# Designing a nanobody against an Okeania nuclease domain

The target is the Phage-Barnase-EndoU-ColicinE5/D-RelE like nuclease 3 domain-containing protein from an unclassified Okeania.

Target sequence: MLNTFLDFFLGNNPNLVVNAKAVHRGRSLKEELLNLLPTQKQIQEEATFDEVIKWFPEHSDHPDIDKGVVFRKPDSQGEVIIQVFLDKSDRVVRDAHGQVLGRKFVVKKIDDELLETFDNNNVIIVE

Starting nanobody, numbered sequentially along the chain: QVQLVESGGGLVQAGGSLRLSCAASGFTSKIMVERWYRQAPGKEREWVAAIRTSGGTTYYADSVKGRFTISRDNAKNTVYLQMNSLKPEDTAVYYCNVLAKIQQGRIKFYWGQGTQVTVSA

The predicted pose of the binder on its target:
């Protein structure tokens, strides 16, 4: 049941009826991250695939990391991009000070490759 | 089984050259980007160079621009790092890194075991 909420964002099982708990958990995680991560002050012109995706290996030295996740959300100024690490239980990884290991920023647009990688989803899973 | 095997490391005098190789095997998914990273003792791992599989576009860290060249042999599924004008500051373990698309919306990084480069004064 818990394993289906990321599958919900990806559409990986077309015959799976997504239950209310999986949908609720997915929305709750996204909303939690919107509230917990500070938005970087400068709105950027563009998020590129290379800059977004290379962030993960450059920040992935925590022992509990199982995967990275990129969320996108529409914003009045463009797109909100959220990047975090999850553990094997799909819980957000935090640093030694209890802060979410991740970042949140607003861009005016995303490049074509990043858009294609999202496809019809609002999430990319980085393993 | 996916494997990344680095080779070509060794000991070289400052001003010398080395060519690193990263042979990729066992991939059934689309390779998107291949990168080199390095890590010196007591320092954080740092990015060095990247090459995109599509179009062959190359990227370099400022510290290596003009001295290092990344390239790819598509037939051998092998990435090279030509390192010229080597400096003692280039001493590190060099790691191959591959980014591949494994499903729609899922991408995966793969890492090699590393190869030691030592540049003597």

All structures and binding outcomes here come from computational prediction, and none has been measured.

## CDR3 and the target's C-terminal strand

The first variant is I31V+M32I+G105S. In the binder's CDR1, I31 has no steady contact and M32 packs against target F49; in CDR3, G105 hydrogen-bonds backbone to backbone with target I125. Introduced together, the substitutions improve predicted affinity. V31 and I32 behave like their predecessors, while S105 keeps the backbone pairing and adds hydrogen bonds to target N121 and the backbone of T117 and F118. The small hydroxyl is a plausible source of the gain, though it is not tested alone. This variant becomes the parent sequence, the best design so far and the base for further substitutions.

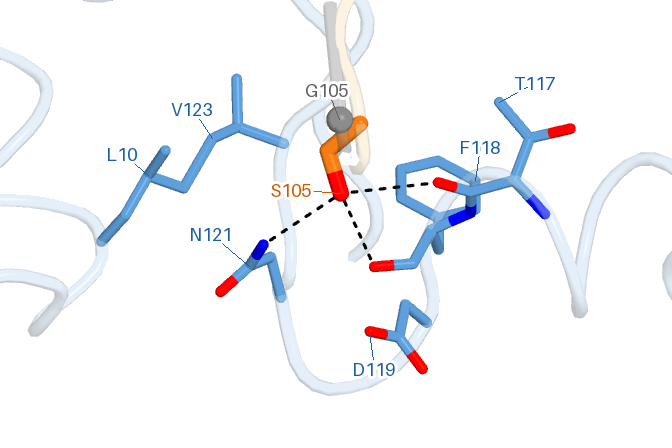
G105S near target T117, F118 and N121, with the old side chain in gray, the new one in orange and target residues in blue. Each close-up shows one of several predicted models, with close polar atoms joined by dashes; some don't hold up in repeat predictions, and the text doesn't count them.

In Y59R+R106N+F109T, binder Y59 of CDR2 only grazes target D50, and R106 lies against target I125 and forms a salt bridge with E127. Binder F109 covers target I53, P57 and V126 and pairs with the E127 backbone. The variant is predicted to underperform the parent sequence by a wide margin. No reliable pose emerges, but losing both a charge pair and a large hydrophobic ring could explain the drop.

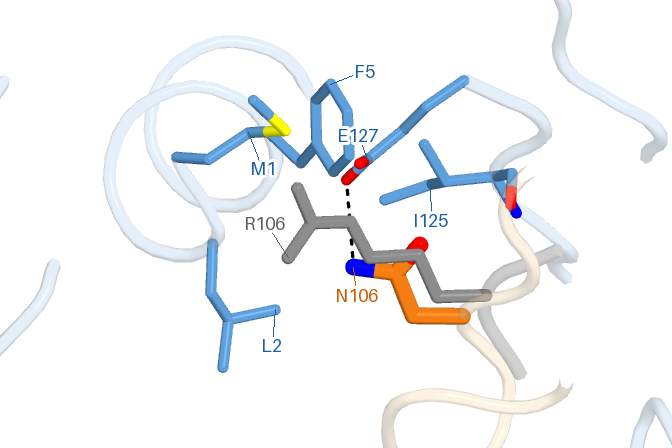
R106N beside target L2, I125 and E127.

R52M+I107W alters binder R52 in CDR2, which forms salt bridges with target D50 and E113, and binder I107, which nestles among target F49, I53, I124 and V126 while its backbone pairs with I125 and E127. When binding is modelled, the result is a large loss relative to the parent sequence. The complex cannot be placed with confidence. Methionine has no charge to offer the acids, and tryptophan may be too bulky for the pocket.

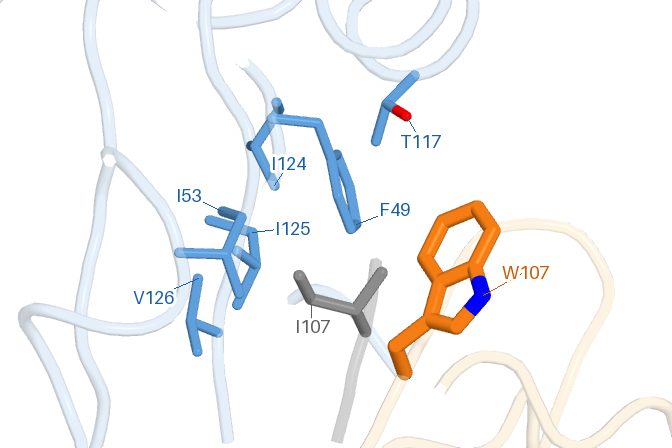
I107W, laid onto the parent sequence's pose, among target F49, I53, I124 and V126.

Q104P+I107L changes that same pocket residue along with binder Q104, which touches and hydrogen-bonds to target D119. With both in place, predicted binding is stronger than for the parent sequence. L107 keeps the isoleucine's contacts and also reaches target T117, whose backbone now pairs with that of binder S105. P104 merely brushes D119. Leucine may fit the pocket better, or proline may stiffen the loop. Both substitutions are carried forward.

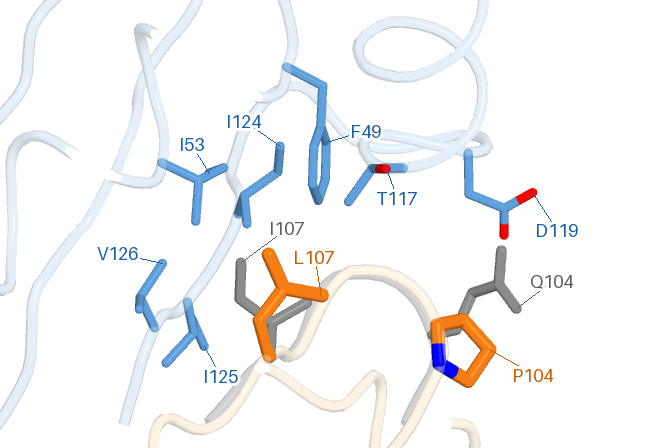
I107L and Q104P with target F49, I53, T117, D119 and I124.

## Around target D50, P57 and E127

R52H+R106Y replaces the binder arginines that pair with target D50 and E113 (R52) and with E127 (R106). The substitutions compromise predicted affinity. H52 touches and hydrogen-bonds to D50 but no longer reaches E113, and Y106 lies against target L2, I125 and E127, with a hydrogen bond to the last. Neutral hydrogen bonds seem to be an incomplete substitute for salt bridges on this acidic surface.

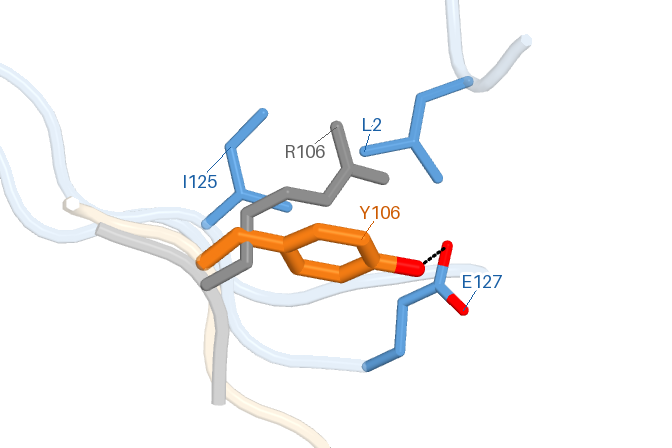
R106Y next to target L2, I125 and E127.

Y59N+F109P changes binder Y59, at the fringe of target D50, and F109, which spans target I53, P57 and V126. This binder is predicted to fall far short of the parent sequence. N59 grazes target K54, and P109 touches only E127. Binder W47 gains contact with target E58, but binder K108 and W111 lose their hold on E127 and P57, respectively. Proline lacks both the ring's reach and a backbone NH, so it probably disrupts packing and strand pairing together.

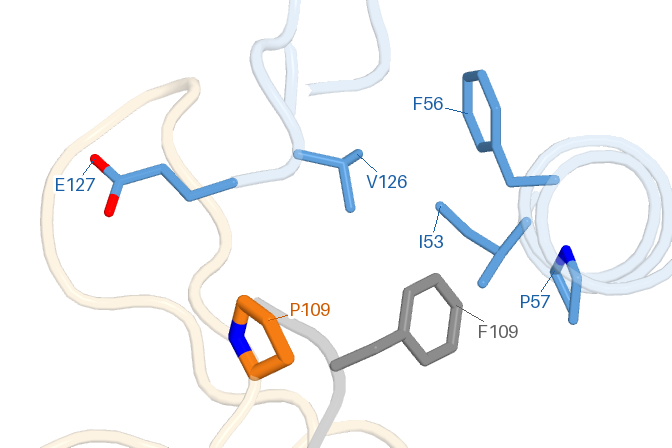
F109P with target I53, P57, V126 and E127.

Y59L+L107G+F109I combines the peripheral tyrosine with binder L107 and F109, which between them cover target F49, I53, P57 and the C-terminal strand. The computed result is a heavy loss of binding relative to the parent sequence. There is no dependable pose. Glycine would leave the pocket empty and isoleucine covers less surface than phenylalanine, so much of the hydrophobic core is likely gone.

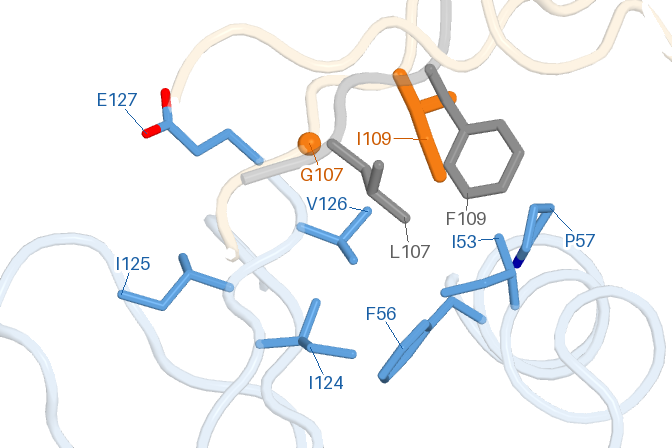
L107G and F109I facing target I53, P57, I124 and V126.

## The hydrophobic patch at target F49 and I53

L99W+L107F enlarges two CDR3 leucines that both rest on target F49 and I53. With these rings in place, predicted binding is far weaker than for the parent sequence. No convincing complex forms. Hydrophobicity is retained, which suggests crowding, although either substitution could be responsible.

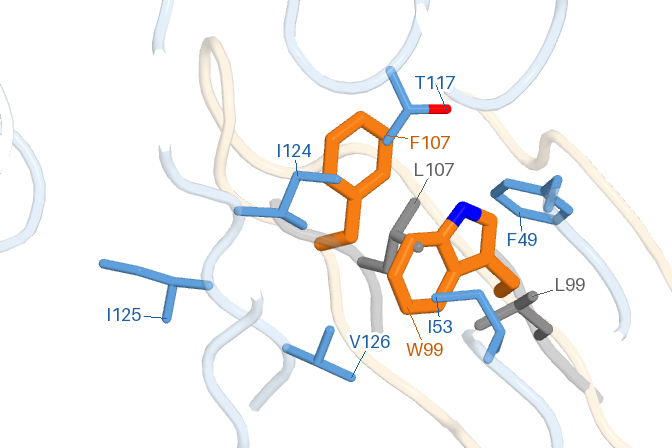
L107F and L99W at target F49, I53 and I124.

L99I+L107E revisits the same binder leucines on target F49 and I53. The pair sharply reduces predicted affinity. The pose is again uncertain. Glutamate is the likelier cause, since burying a charge among nonpolar side chains is costly, but the milder L99I cannot be judged separately.

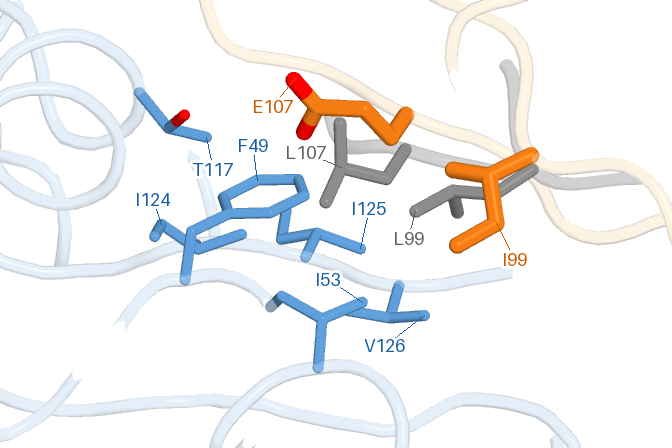
L107E and L99I, laid onto the parent sequence's pose, near target F49, I53 and I124.

## The polar rim

In R35S+R52P+P104N, binder R35 of CDR1 lightly touches target K54, R52 bridges target D50 and E113, and P104 skims target D119. The variant underperforms the parent sequence in the prediction. S35 and P52 make no steady contact, and N104 remains marginal at D119. Losing the salt bridges of R52 is the most evident explanation.

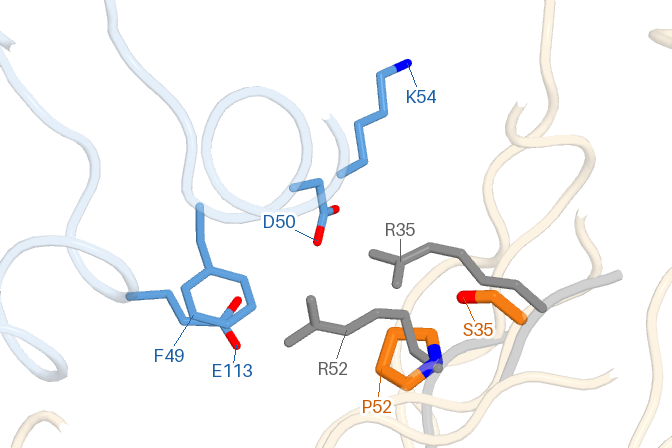
R52P and R35S near target D50, K54 and E113.

K101R+I102L changes two CDR3 residues: K101 has no lasting target contact, and I102 just reaches target E127. Modelled binding shows a gain over the parent sequence. R101 hydrogen-bonds to target T117, perhaps thanks to arginine's longer reach, while L102 stays marginal. Nearby, binder R106 shifts its packing from target I125 to E127, binder L107 loses target V126, and binder S105 loses its backbone-to-backbone bond with T117. With such mixed changes, the new hydrogen bond is only a possible explanation. This variant becomes the parent sequence.

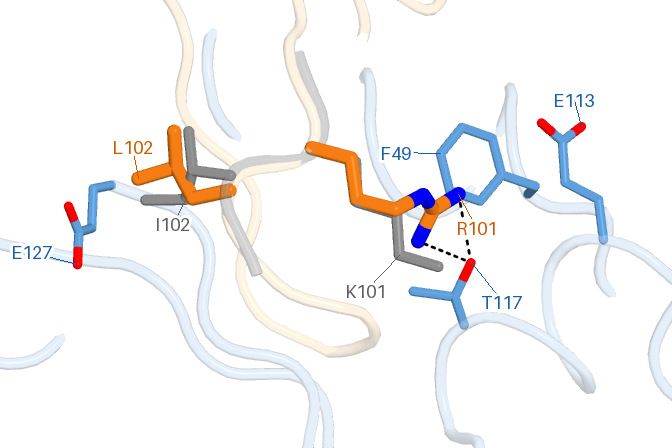
K101R and I102L with target E113, T117 and E127.

## Along the paired strands

R106A+K108Y+F109M alters the binder residues around target E127: R106 forms the salt bridge, K108 rests against the glutamate, and F109 pairs with its backbone while covering target I53, P57 and V126. With these substitutions, predicted binding is much weaker than for the parent sequence. A106 barely reaches target I125, Y108 still touches E127, and M109 keeps everything except I53. Binder L107 regains target V126. Backbone pairing survives, so the loss probably reflects the missing positive charges, the missing ring at 109, or both.

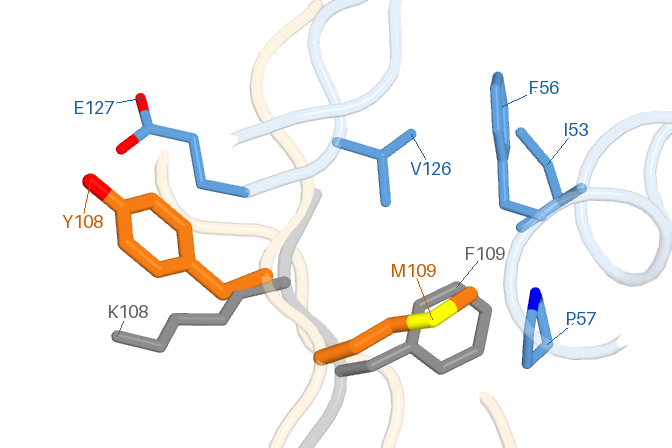
F109M and K108Y against target I53, P57, V126 and E127.

R52K+S105G+L107I changes binder R52, paired with target D50 and E113; S105, hydrogen-bonded to target T117, F118 and N121; and L107, in the hydrophobic pocket. Together they lower predicted affinity greatly. K52 keeps the salt bridges, G105 retains only backbone bonds to target T117 and I125, and I107 trades T117 for V126. The latter two substitutions restore starting residues, consistent with S105 or L107 having helped earlier, but the contacts do not fully explain so large a drop.

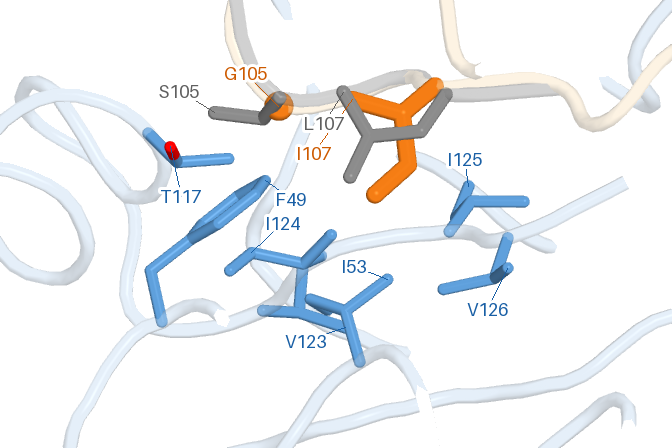
L107I and S105G with target F49, I53, T117, I125 and V126.

L107R+K108N replaces the binder leucine enclosed by target F49, I53, T117 and I124, and the lysine beside target E127. This binder is predicted to perform far below the parent sequence. It has no trustworthy pose. Like glutamate, arginine would put a charge into a largely nonpolar pocket, and K108N also removes a positive charge near E127.

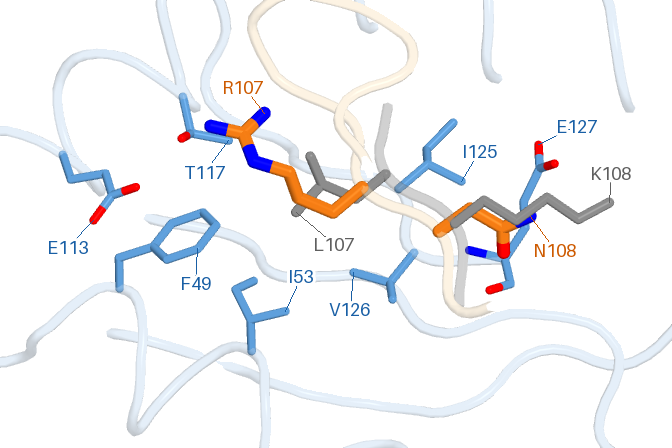
L107R and K108N, laid onto the parent sequence's pose, near target F49, I53 and E127.

In L102E+S105W+R106K, binder L102 grazes target E127, S105 hydrogen-bonds into the target's T117–N121 turn, and R106 pairs with E127. The computed outcome is a loss of binding relative to the parent sequence. E102 makes no steady contact, and K106 preserves the salt bridge while touching target I125. W105 keeps its backbone bond to I125 but lies against target L10 and N12, giving up the serine's other hydrogen bonds. That trade may be unfavorable, as may an added acid near E127.

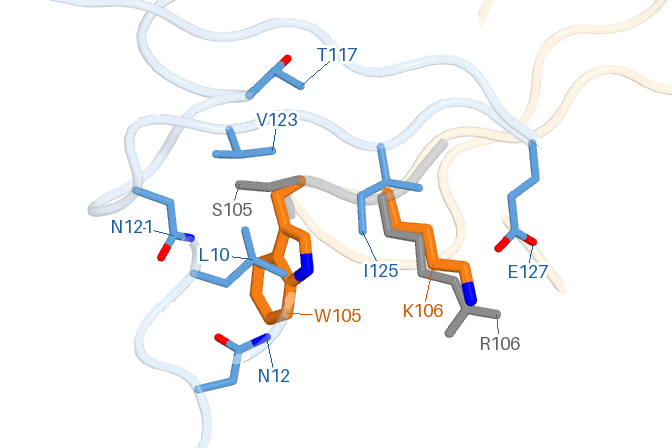
S105W and R106K with target L10, N12, N121 and E127.

## What the target asks of a binder

The best design carries I31V+M32I+K101R+I102L+Q104P+G105S+I107L. It is predicted to bind far better than the starting nanobody, with a confidently modelled interface.

Final sequence: QVQLVESGGGLVQAGGSLRLSCAASGFTSKVIVERWYRQAPGKEREWVAAIRTSGGTTYYADSVKGRFTISRDNAKNTVYLQMNSLKPEDTAVYYCNVLARLQPSRLKFYWGQGTQVTVSA

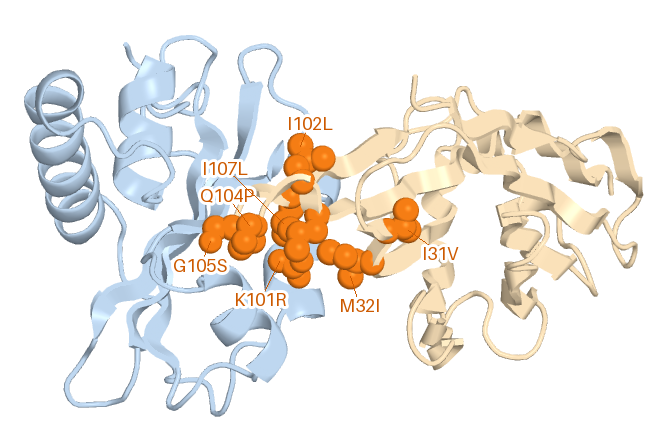
The final complex, with the target in pale blue, the binder in pale orange and side chains that differ from the start as orange spheres.

The predictions favor a CDR3 that pairs its backbone with target I125 and E127 through binder positions 105, 107 and 109, while laying well-fitted hydrophobic side chains over target F49, I53 and P57. Leucine is favored at binder 107 and phenylalanine at 109, supported by I32 and L99 on target F49 and by framework Y37 and W111 on target P57.

Around that core, they favor a small hydrogen-bonding serine at binder 105 and positive charge facing the target's acids: R52 for D50 and E113, and R106, with K108 alongside, for E127. Binder R101 adds a hydrogen bond to target T117, and proline is accommodated at 104.

The changes to avoid are a charge, an aromatic ring or glycine at binder 107, loss of the ring or backbone NH at 109, and neutral replacements for R52 or R106. Because every variant combines substitutions, these preferences for individual positions remain inferences.